Engineer: The target is the phenylacetic acid degradation protein PaaD from Prevotellaceae, possibly only one domain of it. The binder is a nanobody of 121 residues. Here are the two chains, each numbered sequentially from its first residue, so the nanobody numbers don't follow an antibody scheme.

Target: MMDTLTYFQSDRFINHIDARLVEAHEGYAKAVMTVAEHHLNGYGVCQGGALFTLADLAFAAAVNSHGISTLTTNASITYVKSARLGDRLTAEGHEVVNHHKMPFAEVRVCNQHQELLAVFTASGYRKEKHGERKG

Starting nanobody: QVQLQESGGGLVQAGGSLRLSCAASGRTSSITAMGWFRQAPGTEREFVAAILTLLGNTYYADSVKGRFTISIDKAKNTVYLQMNSLKPEDTAVYYCAAIDHSVRGRPWAYWGQGTQVTVSS

Computed backbone of the complex, before any changes:
């Protein structure tokens, strides 16, 4: 299976919002994004969907770090504080339940001052490897 | 930098109940989840239950759903595991663990020393 960092480098939507994965290890991942003009909503703060997408990247990388393809089955985000133009965001995902079929993880999104902006939770479904020949 | 101390283990008859406690001390402000794992001799450590400290969501292993309840007293930084309808299969050393948002790497970074639970038939 392709390395987790390499796999996510080709994600077209993630690249479109200028987010990137910087670290992924067994059940942990870190993704970053700097808030730019194209992220802003009509009130001039970072769109909630951009925060969701950044958190989803960290979640996906964390649960996929075990080498088994995992689909997101549900996700929820709680927005705590707005992100603003120029903020340097970090999303850090920690796998809470490493279940063989249905992993669960929490992602915290913070700014450069370590202030909590959002908390994201999600569950996954680990796919069978029938379409992925290992040998 | 975070210390976890379990208490409440012991010997109990099948069908009985027991309540475990785990107090967290030290730099606890970054703890995002607390939970319980257990290990019987000759087996791998297994997940039992977890609670998210901010949102309060709870998660349980299939083997304990409906019988065990995890809860938290945030003022005391203490997590509890209420274990009801205990079975001999629940006999194990129970470990408290915590996820610290500021720690990179494996999620469950802090562990207690464990407390023995023995369920006699």
């Amino acid at each position: 299976m392709m390395d987790t960092l390499t796999y996510f480098q080709s994600d077209r939507f993630i690249n479109h919002i200028d987010a990137r994965l910087v670290e992924a290890h067994e059940g942990y991942a870190k993704a970053v994004m700097t808030v730019a003009e194209h992220h802003l909503n009509g009130y001039g703060v970072c769109q909630g969907g951009a925060l969701f997408t950044l958190a989803d990247l960290a979640f996906a990388a964390a649960v996929n770090s075990h080498g088994i393809s995992t689909l997101t089955t549900n996700a929820s985000i709680t927005y705590v504080k707005s992100a603003r133009l120029g903020d340097r965001l970090t999303a850090e995902g920690h796998e809470v339940v490493n279940h063989h079929k249905m992993p669960f993880a929490e992602v915290r999104v913070c700014n450069q001052h370590q202030e909590l902006l959002a908390v994201f939770t999600a569950s996954g479904y680990r796919k069978e490897k029938h379409g992925e020949r290992k040998g | 930098q975070v210390q976890l101390q379990e208490s409440g283990g012991g010997l109990v008859q099948a069908g009985g109940s027991l309540r475990l406690s785990c107090a967290a001390s030290g730099r606890t402000s970054s703890i995002t989840a607390m939970g319980w794992f257990r290990q019987a001799p000759g087996t791998e450590r297994e997940f039992v239950a977890a609670i998210l400290t901010l949102l309060g969501n709870t998660y349980y292993a299939d083997s304990v759903k409906g019988r065990f309840t995890i809860s938290i007293d945030k003022a005391k930084n203490t997590v509890y595991l209420q274990m009801n309808s205990l079975k001999p299969e629940d006999t194990a050393v129970y470990y408290c663990a915590a996820i610290d948002h500021s720690v990179r790497g494996r999620p469950w970074a802090y562990w207690g020393q464990g407390t023995q639970v023995t369920v006699s038939s």

How does the starting design sit?

Analyst: All three CDRs and one framework residue meet a face of the target built mostly from strands, with a few loop residues at its edge. In CDR1, the binder's Thr32 rests against the target's Arg108. Framework Phe47 covers Val97. In CDR2, Leu52 lies against Phe104 and Glu106, Leu54 and Leu55 both touch Val119, and Tyr59 reaches Val97 and Phe104.

CDR3 does the most. Ile99 sits on the target's His94 and Val96, and His101 on Glu92 and Arg108. The backbone of Val103 hydrogen-bonds to His94. Arg104 forms a salt bridge with Glu23 and lies along Tyr28. Pro107 nestles among Gly27, His94 and Glu95, while the side chain of Trp108 packs on Val96 and hydrogen-bonds to its backbone.

One caution covers everything here: the structures and the binding outcomes alike are computer predictions, and none has been measured.

Engineer: Start with CDR2, then. What does Leu52→Gly do?

Analyst: This variant is predicted to bind far worse, so the starting design remains the reference. Leu52 covers the target's Phe104 and Glu106. Glycine has no side chain to do that, and the model finds no placement for it that can be trusted. The likely reason is lost hydrophobic contact with Phe104.

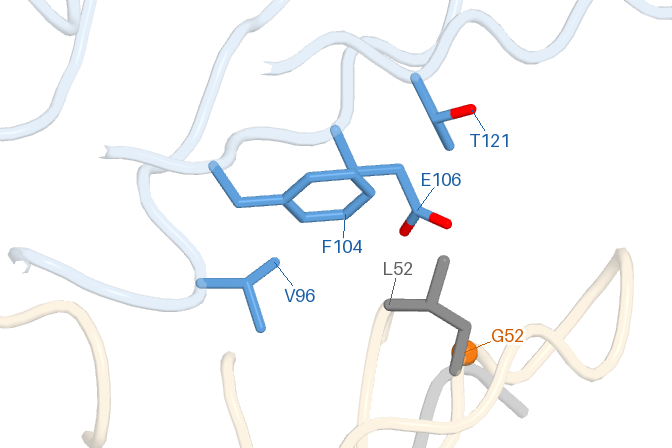
Leu52→Gly in close-up, with the old side chain in gray, the new residue in orange and the target's Val96, Phe104, Glu106 and Thr121 in blue. Throughout, dashed lines are the polar contacts of just the one model drawn; the text goes by what most predictions agree on, which may be fewer bonds.

Engineer: Leucine to isoleucine is a much gentler swap. How does Leu52→Ile fare?

Analyst: It is also expected to be a far weaker binder, and Leu52 stays. Isoleucine is as greasy as leucine and about the same size, but it branches closer to the backbone. The old contacts are again those with Phe104 and Glu106, and the new residue has no reliably modelled position. Shape, and not just greasiness, may therefore matter here.

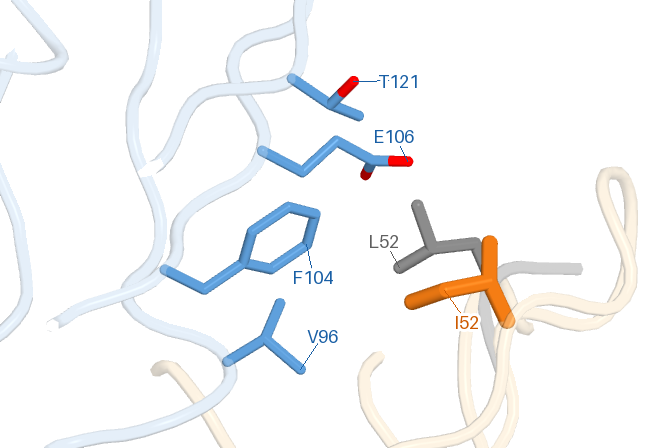
Leu52→Ile beside the target's Val96, Phe104, Glu106 and Thr121.

Engineer: Now CDR3, with two changes at once: His101→Arg + Gly105→Asp.

Analyst: The pair is computed to be strongly unfavorable and is dropped. Before the change, His101 touches the target's Glu92 and Arg108, and Gly105 only grazes Tyr28. Afterwards, neither new residue can be placed with confidence. Arginine would bring positive charge towards Arg108, which may hurt, but this variant can't separate that from the effect of the aspartate.

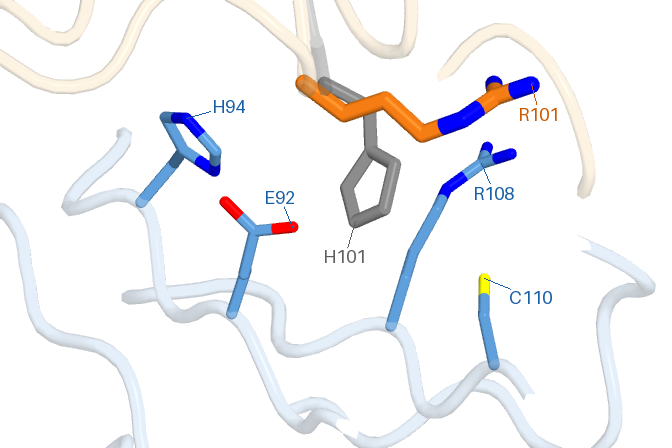
His101→Arg laid onto the earlier design's pose, with the target's Glu92, His94, Arg108 and Cys110.

Engineer: Pro107 touches three target residues. What about Pro107→Glu?

Analyst: The modelled interface deteriorates badly, so the proline is kept. It sits against the target's Gly27, His94 and Glu95, and the glutamate that replaces it has no dependable pose. Placing a negative charge near Glu95 is a plausible part of the problem.

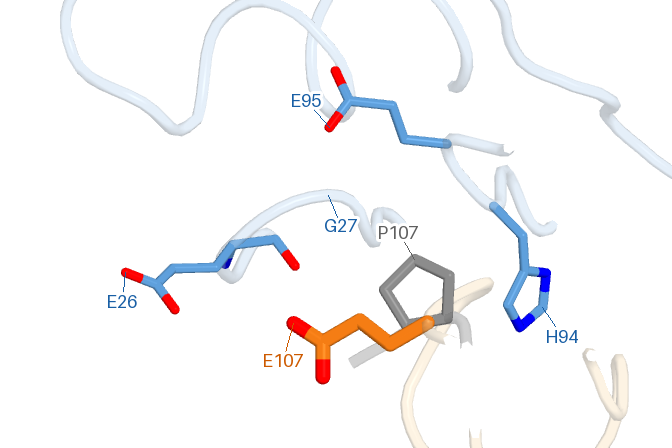
Pro107→Glu laid onto the earlier design's pose, near the target's Glu26, Gly27, His94 and Glu95.

Engineer: The next variant joins two replacements already seen in other settings: Leu52→Gly + His101→Arg.

Analyst: It is predicted to bind much more weakly, and the starting design is still the best so far. Leu52 gives up its cover over the target's Phe104 and Glu106, and His101 its contacts with Glu92 and Arg108. The model is sure of neither replacement's position. Leu52→Gly is heavily unfavorable by itself, so it could account for much of this, though the share due to arginine stays unknown.

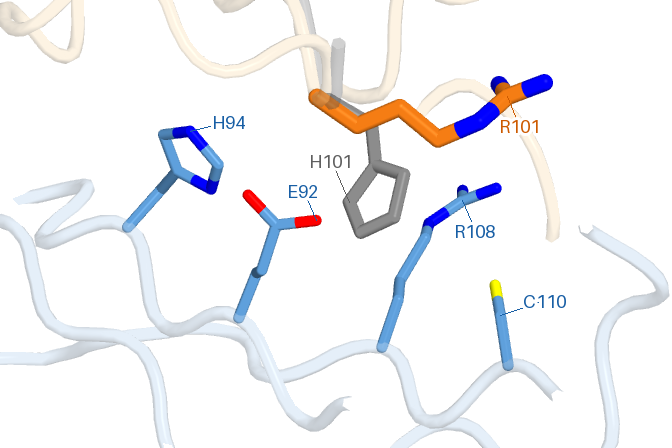
His101→Arg laid onto the earlier design's pose, with the target's Glu92, His94, Arg108 and Cys110.

Engineer: Over to CDR1, and a very small change: Thr32→Ser.

Analyst: This one is predicted to bind better, and Ser32 is carried forward. Threonine rests on the target's Arg108. Serine keeps the hydroxyl but lacks the methyl group, and it makes only light contact with Arg108 and Glu106. On paper that is less contact, not more, so the listed contacts don't explain the gain. They suggest only that the methyl group isn't essential.

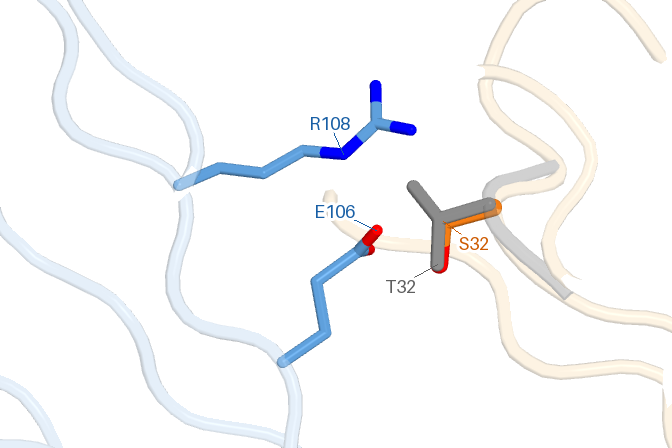
Thr32→Ser beside the target's Glu106 and Arg108.

Engineer: With Ser32 in place, what does Val103→Arg do in CDR3?

Analyst: The modelled interface improves again, and Arg103 joins Ser32 in the best design so far. Residue 103 hydrogen-bonds to the target's His94 through its backbone, both before and after the change. That bond doesn't depend on the side chain, which helps explain why so different a residue is tolerated. Why arginine should be better than valine isn't visible, since its side chain has no recorded contact with the target.

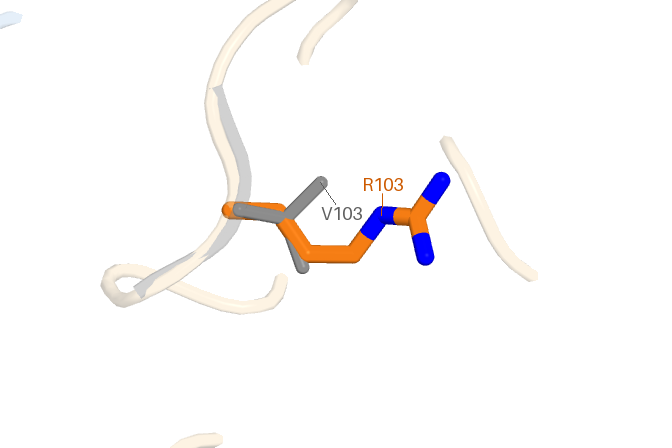
Val103→Arg, with no target residue close enough to be drawn.

Engineer: Back to position 107 with something small and uncharged: Pro107→Thr.

Analyst: It is expected to be a far weaker binder, and Pro107 remains. Here the new residue does have a readable pose. Threonine's side chain hydrogen-bonds to the backbone of the target's Gly27 and still touches His94, but the contact with Glu95 is gone. The new hydrogen bond evidently doesn't make up for losing proline. Proline's rigidity may be part of what is lost, though the contacts can't prove it.

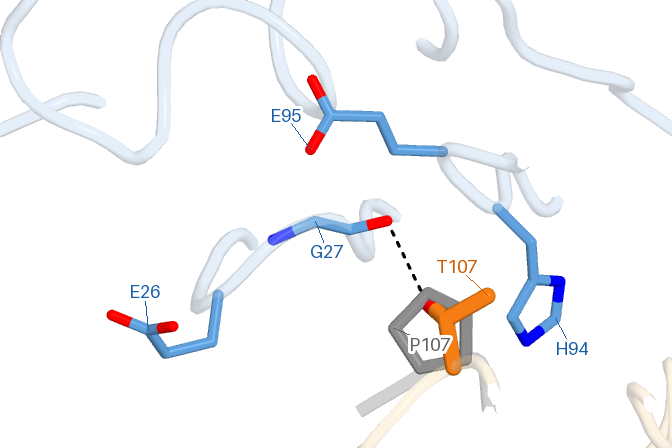
Pro107→Thr beside the target's Glu26, Gly27, His94 and Glu95.

Engineer: Next, two neighboring changes in CDR2: Asn57→Ile + Tyr59→Gln.

Analyst: Together they are computed to be favorable, and both are carried forward alongside Ser32 and Arg103. Asn57 has no steady partner on the target, whereas Ile57 packs against Thr121. Gln59 touches the same Val97 and Phe104 that Tyr59 did, so the aromatic ring isn't needed to reach them. Leu52, itself unchanged, also picks up a contact with Glu106. The added contact at Ile57 is a reasonable source of the gain, but the two replacements were never tried apart, so neither can claim it.

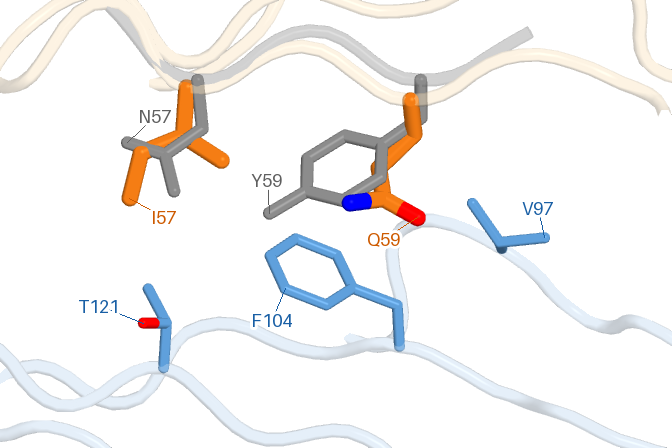
Asn57→Ile and Tyr59→Gln beside the target's Val97, Phe104 and Thr121.

Engineer: Then a double change in CDR3: Arg104→Asn + Trp108→Ile.

Analyst: The pair is predicted to bind far worse and is rejected. Arg104 holds a salt bridge with the target's Glu23 and lies along Tyr28. Trp108 packs on Val96 and hydrogen-bonds to its backbone. Asparagine has no charge to pair with Glu23, and isoleucine has no side-chain group able to hydrogen-bond. Neither has a clear modelled position, and this variant alone can't say which loss matters more.

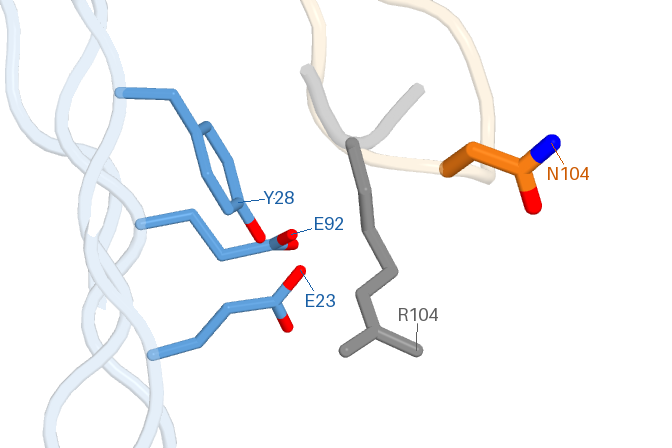
Arg104→Asn beside the target's Glu23, Tyr28 and Glu92.

Engineer: Asp100 seems to do little at the interface. What about Asp100→Phe?

Analyst: It is predicted to bind more weakly, so Asp100 stays. The aspartate only brushes the target's His94. With phenylalanine, the backbone at position 100 gains a hydrogen bond to His94, yet the prediction still goes the wrong way. No contact is recorded for the aromatic ring, so a large greasy group that finds no partner is one possible cost.

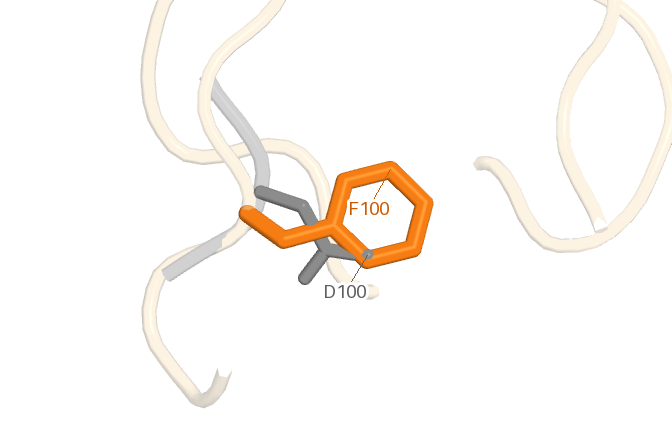
Asp100→Phe, with no target residue close enough to be drawn.

Engineer: The surroundings of position 52 have changed since the start. Does Leu52→Gly look any different now?

Analyst: No, it is again computed to be strongly unfavorable, and Leu52 is kept. In the best design so far, this leucine covers the target's Val96 and Phe104 as well as Glu106. Glycine leaves those contacts unfilled, and its own placement is uncertain. The earlier inference holds: this spot appears to need a hydrophobic side chain.

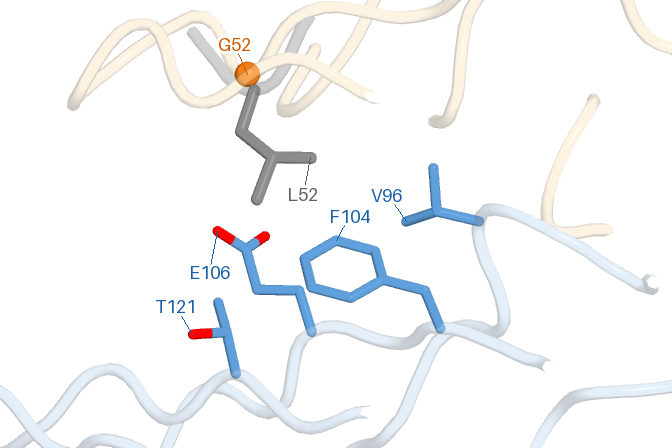
Leu52→Gly laid onto the earlier design's pose, with the target's Val96, Phe104, Glu106 and Thr121.

Engineer: Position 104 has only been changed alongside Trp108. What happens with Arg104→Ser alone?

Analyst: It is predicted to bind about as well as before, and since it brings no gain, Arg104 is retained. The salt bridge with the target's Glu23 disappears, while the contact with Tyr28 survives. The salt bridge therefore seems to add little overall, perhaps because a charged group must give up water to form it.

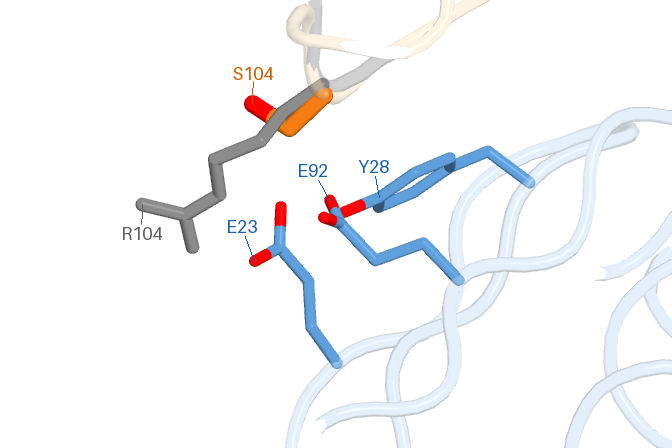
Arg104→Ser beside the target's Glu23, Tyr28 and Glu92.

Engineer: His101→Arg has also appeared only in company. How does it do by itself?

Analyst: By itself it is expected to be a weaker binder, so His101 stays. In the best design so far, the histidine rests on the target's Arg108. The new arginine touches Arg108 too, but now two positive charges sit close together, which probably explains the loss. The binder's Leu54 gains a contact with Arg108, evidently not enough to compensate. The drop is smaller than in either of the earlier pairs containing this replacement.

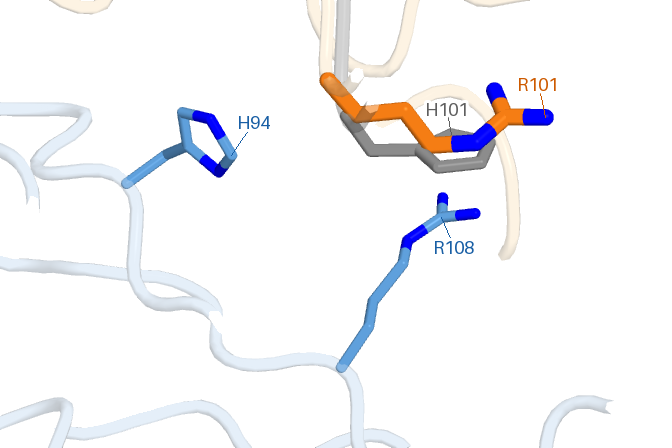
His101→Arg beside the target's His94 and Arg108.

Engineer: Position 107 has seen a charged and a polar residue. Does a greasy one, Pro107→Leu, suit it?

Analyst: The modelled interface deteriorates sharply, and the proline holds its place. It still lies against the target's Gly27, His94 and Glu95, while leucine can't be placed with any certainty. Since leucine is hydrophobic and uncharged, neither polarity nor charge can be the whole story here. Something particular to proline, such as its compact, rigid ring, may matter.

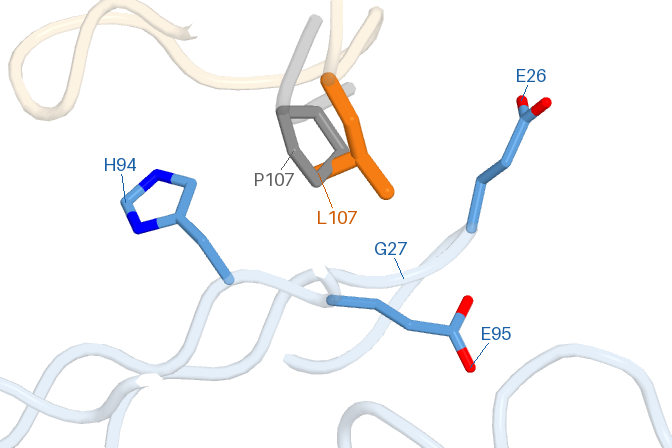
Pro107→Leu beside the target's Glu26, Gly27, His94 and Glu95.

Engineer: Another pair in CDR3: Arg103→Thr + Trp108→Lys.

Analyst: It is predicted to bind far more weakly, and both original residues remain. Arg103 offers its backbone hydrogen bond to the target's His94. Trp108 provides both packing on Val96 and a hydrogen bond to that residue's backbone. Neither replacement has a trustworthy pose. Lysine lacks tryptophan's broad aromatic surface, a likely handicap beside Val96, but the effect of threonine can't be separated out.

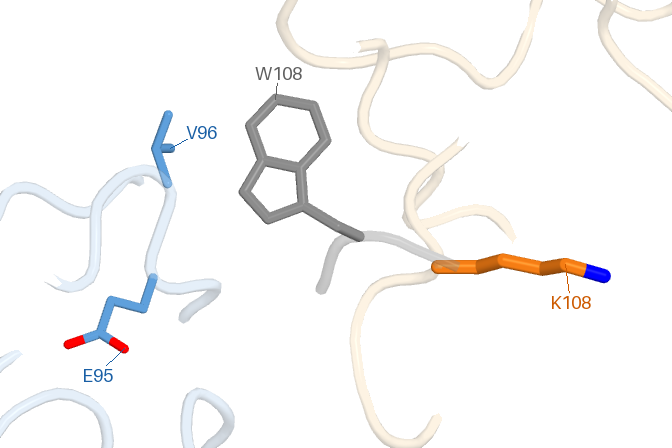
Trp108→Lys beside the target's Glu95 and Val96.

Engineer: And a slight trim in CDR3: Ile99→Val?

Analyst: It is predicted to bind worse, and Ile99 is kept. Isoleucine touches the target's His94 and Val96, whereas valine, one carbon shorter, touches only His94. The lost hydrophobic contact with Val96 is the probable reason.

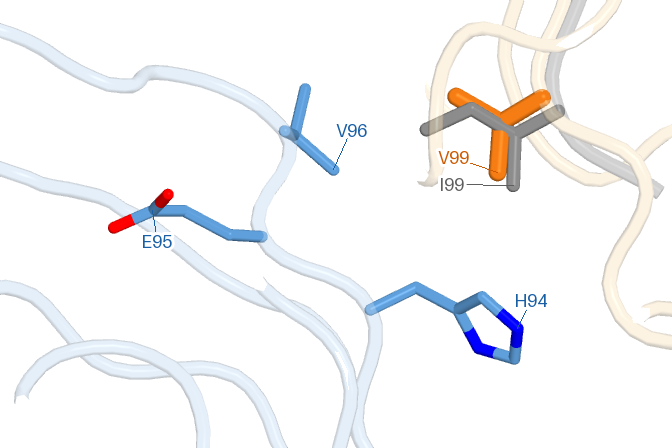
Ile99→Val beside the target's His94, Glu95 and Val96.

Engineer: That was the last variant. Which design stands as the overall best?

Analyst: It is the one carrying Thr32→Ser, Val103→Arg, Asn57→Ile and Tyr59→Gln, and it is predicted to bind far better than the starting design.

Final nanobody: QVQLQESGGGLVQAGGSLRLSCAASGRTSSISAMGWFRQAPGTEREFVAAILTLLGITQYADSVKGRFTISIDKAKNTVYLQMNSLKPEDTAVYYCAAIDHSRRGRPWAYWGQGTQVTVSS

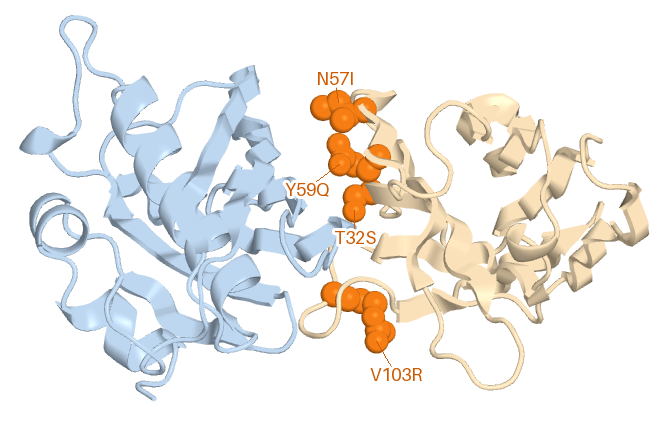
The whole final complex, with the target in pale blue, the binder in pale orange and the side chains that differ from the start as orange spheres.

Engineer: So what does this target want from a binder?

Analyst: The predictions favor a hydrophobic core with a few well-placed polar contacts. In the binder's CDR2, position 52 calls for leucine over the target's Val96, Phe104 and Glu106, as both glycine and isoleucine fail there. Isoleucine at 57, against Thr121, and glutamine at 59, on Val97 and Phe104, are favored as a pair, with their separate merits unknown.

In CDR3, position 99 wants the full length of isoleucine to reach Val96. Position 107 wants proline, since glutamate, threonine and leucine all do far worse. Tryptophan at 108 looks valuable for its packing and hydrogen bond at Val96, but it was replaced only in pairs, so that lesson is less certain.

Other positions are more forgiving. Serine is preferred to threonine at 32, and arginine to valine at 103, although the contacts explain neither preference. At 104, serine does about as well as arginine, so the salt bridge with Glu23 appears dispensable.

As for what to avoid, the predictions disfavor extra positive charge at 101, next to the target's Arg108, and a bulky aromatic at 100. They also warn against judging a replacement by its contacts alone: threonine at 107 and phenylalanine at 100 each gain a hydrogen bond, and both are still predicted to bind worse.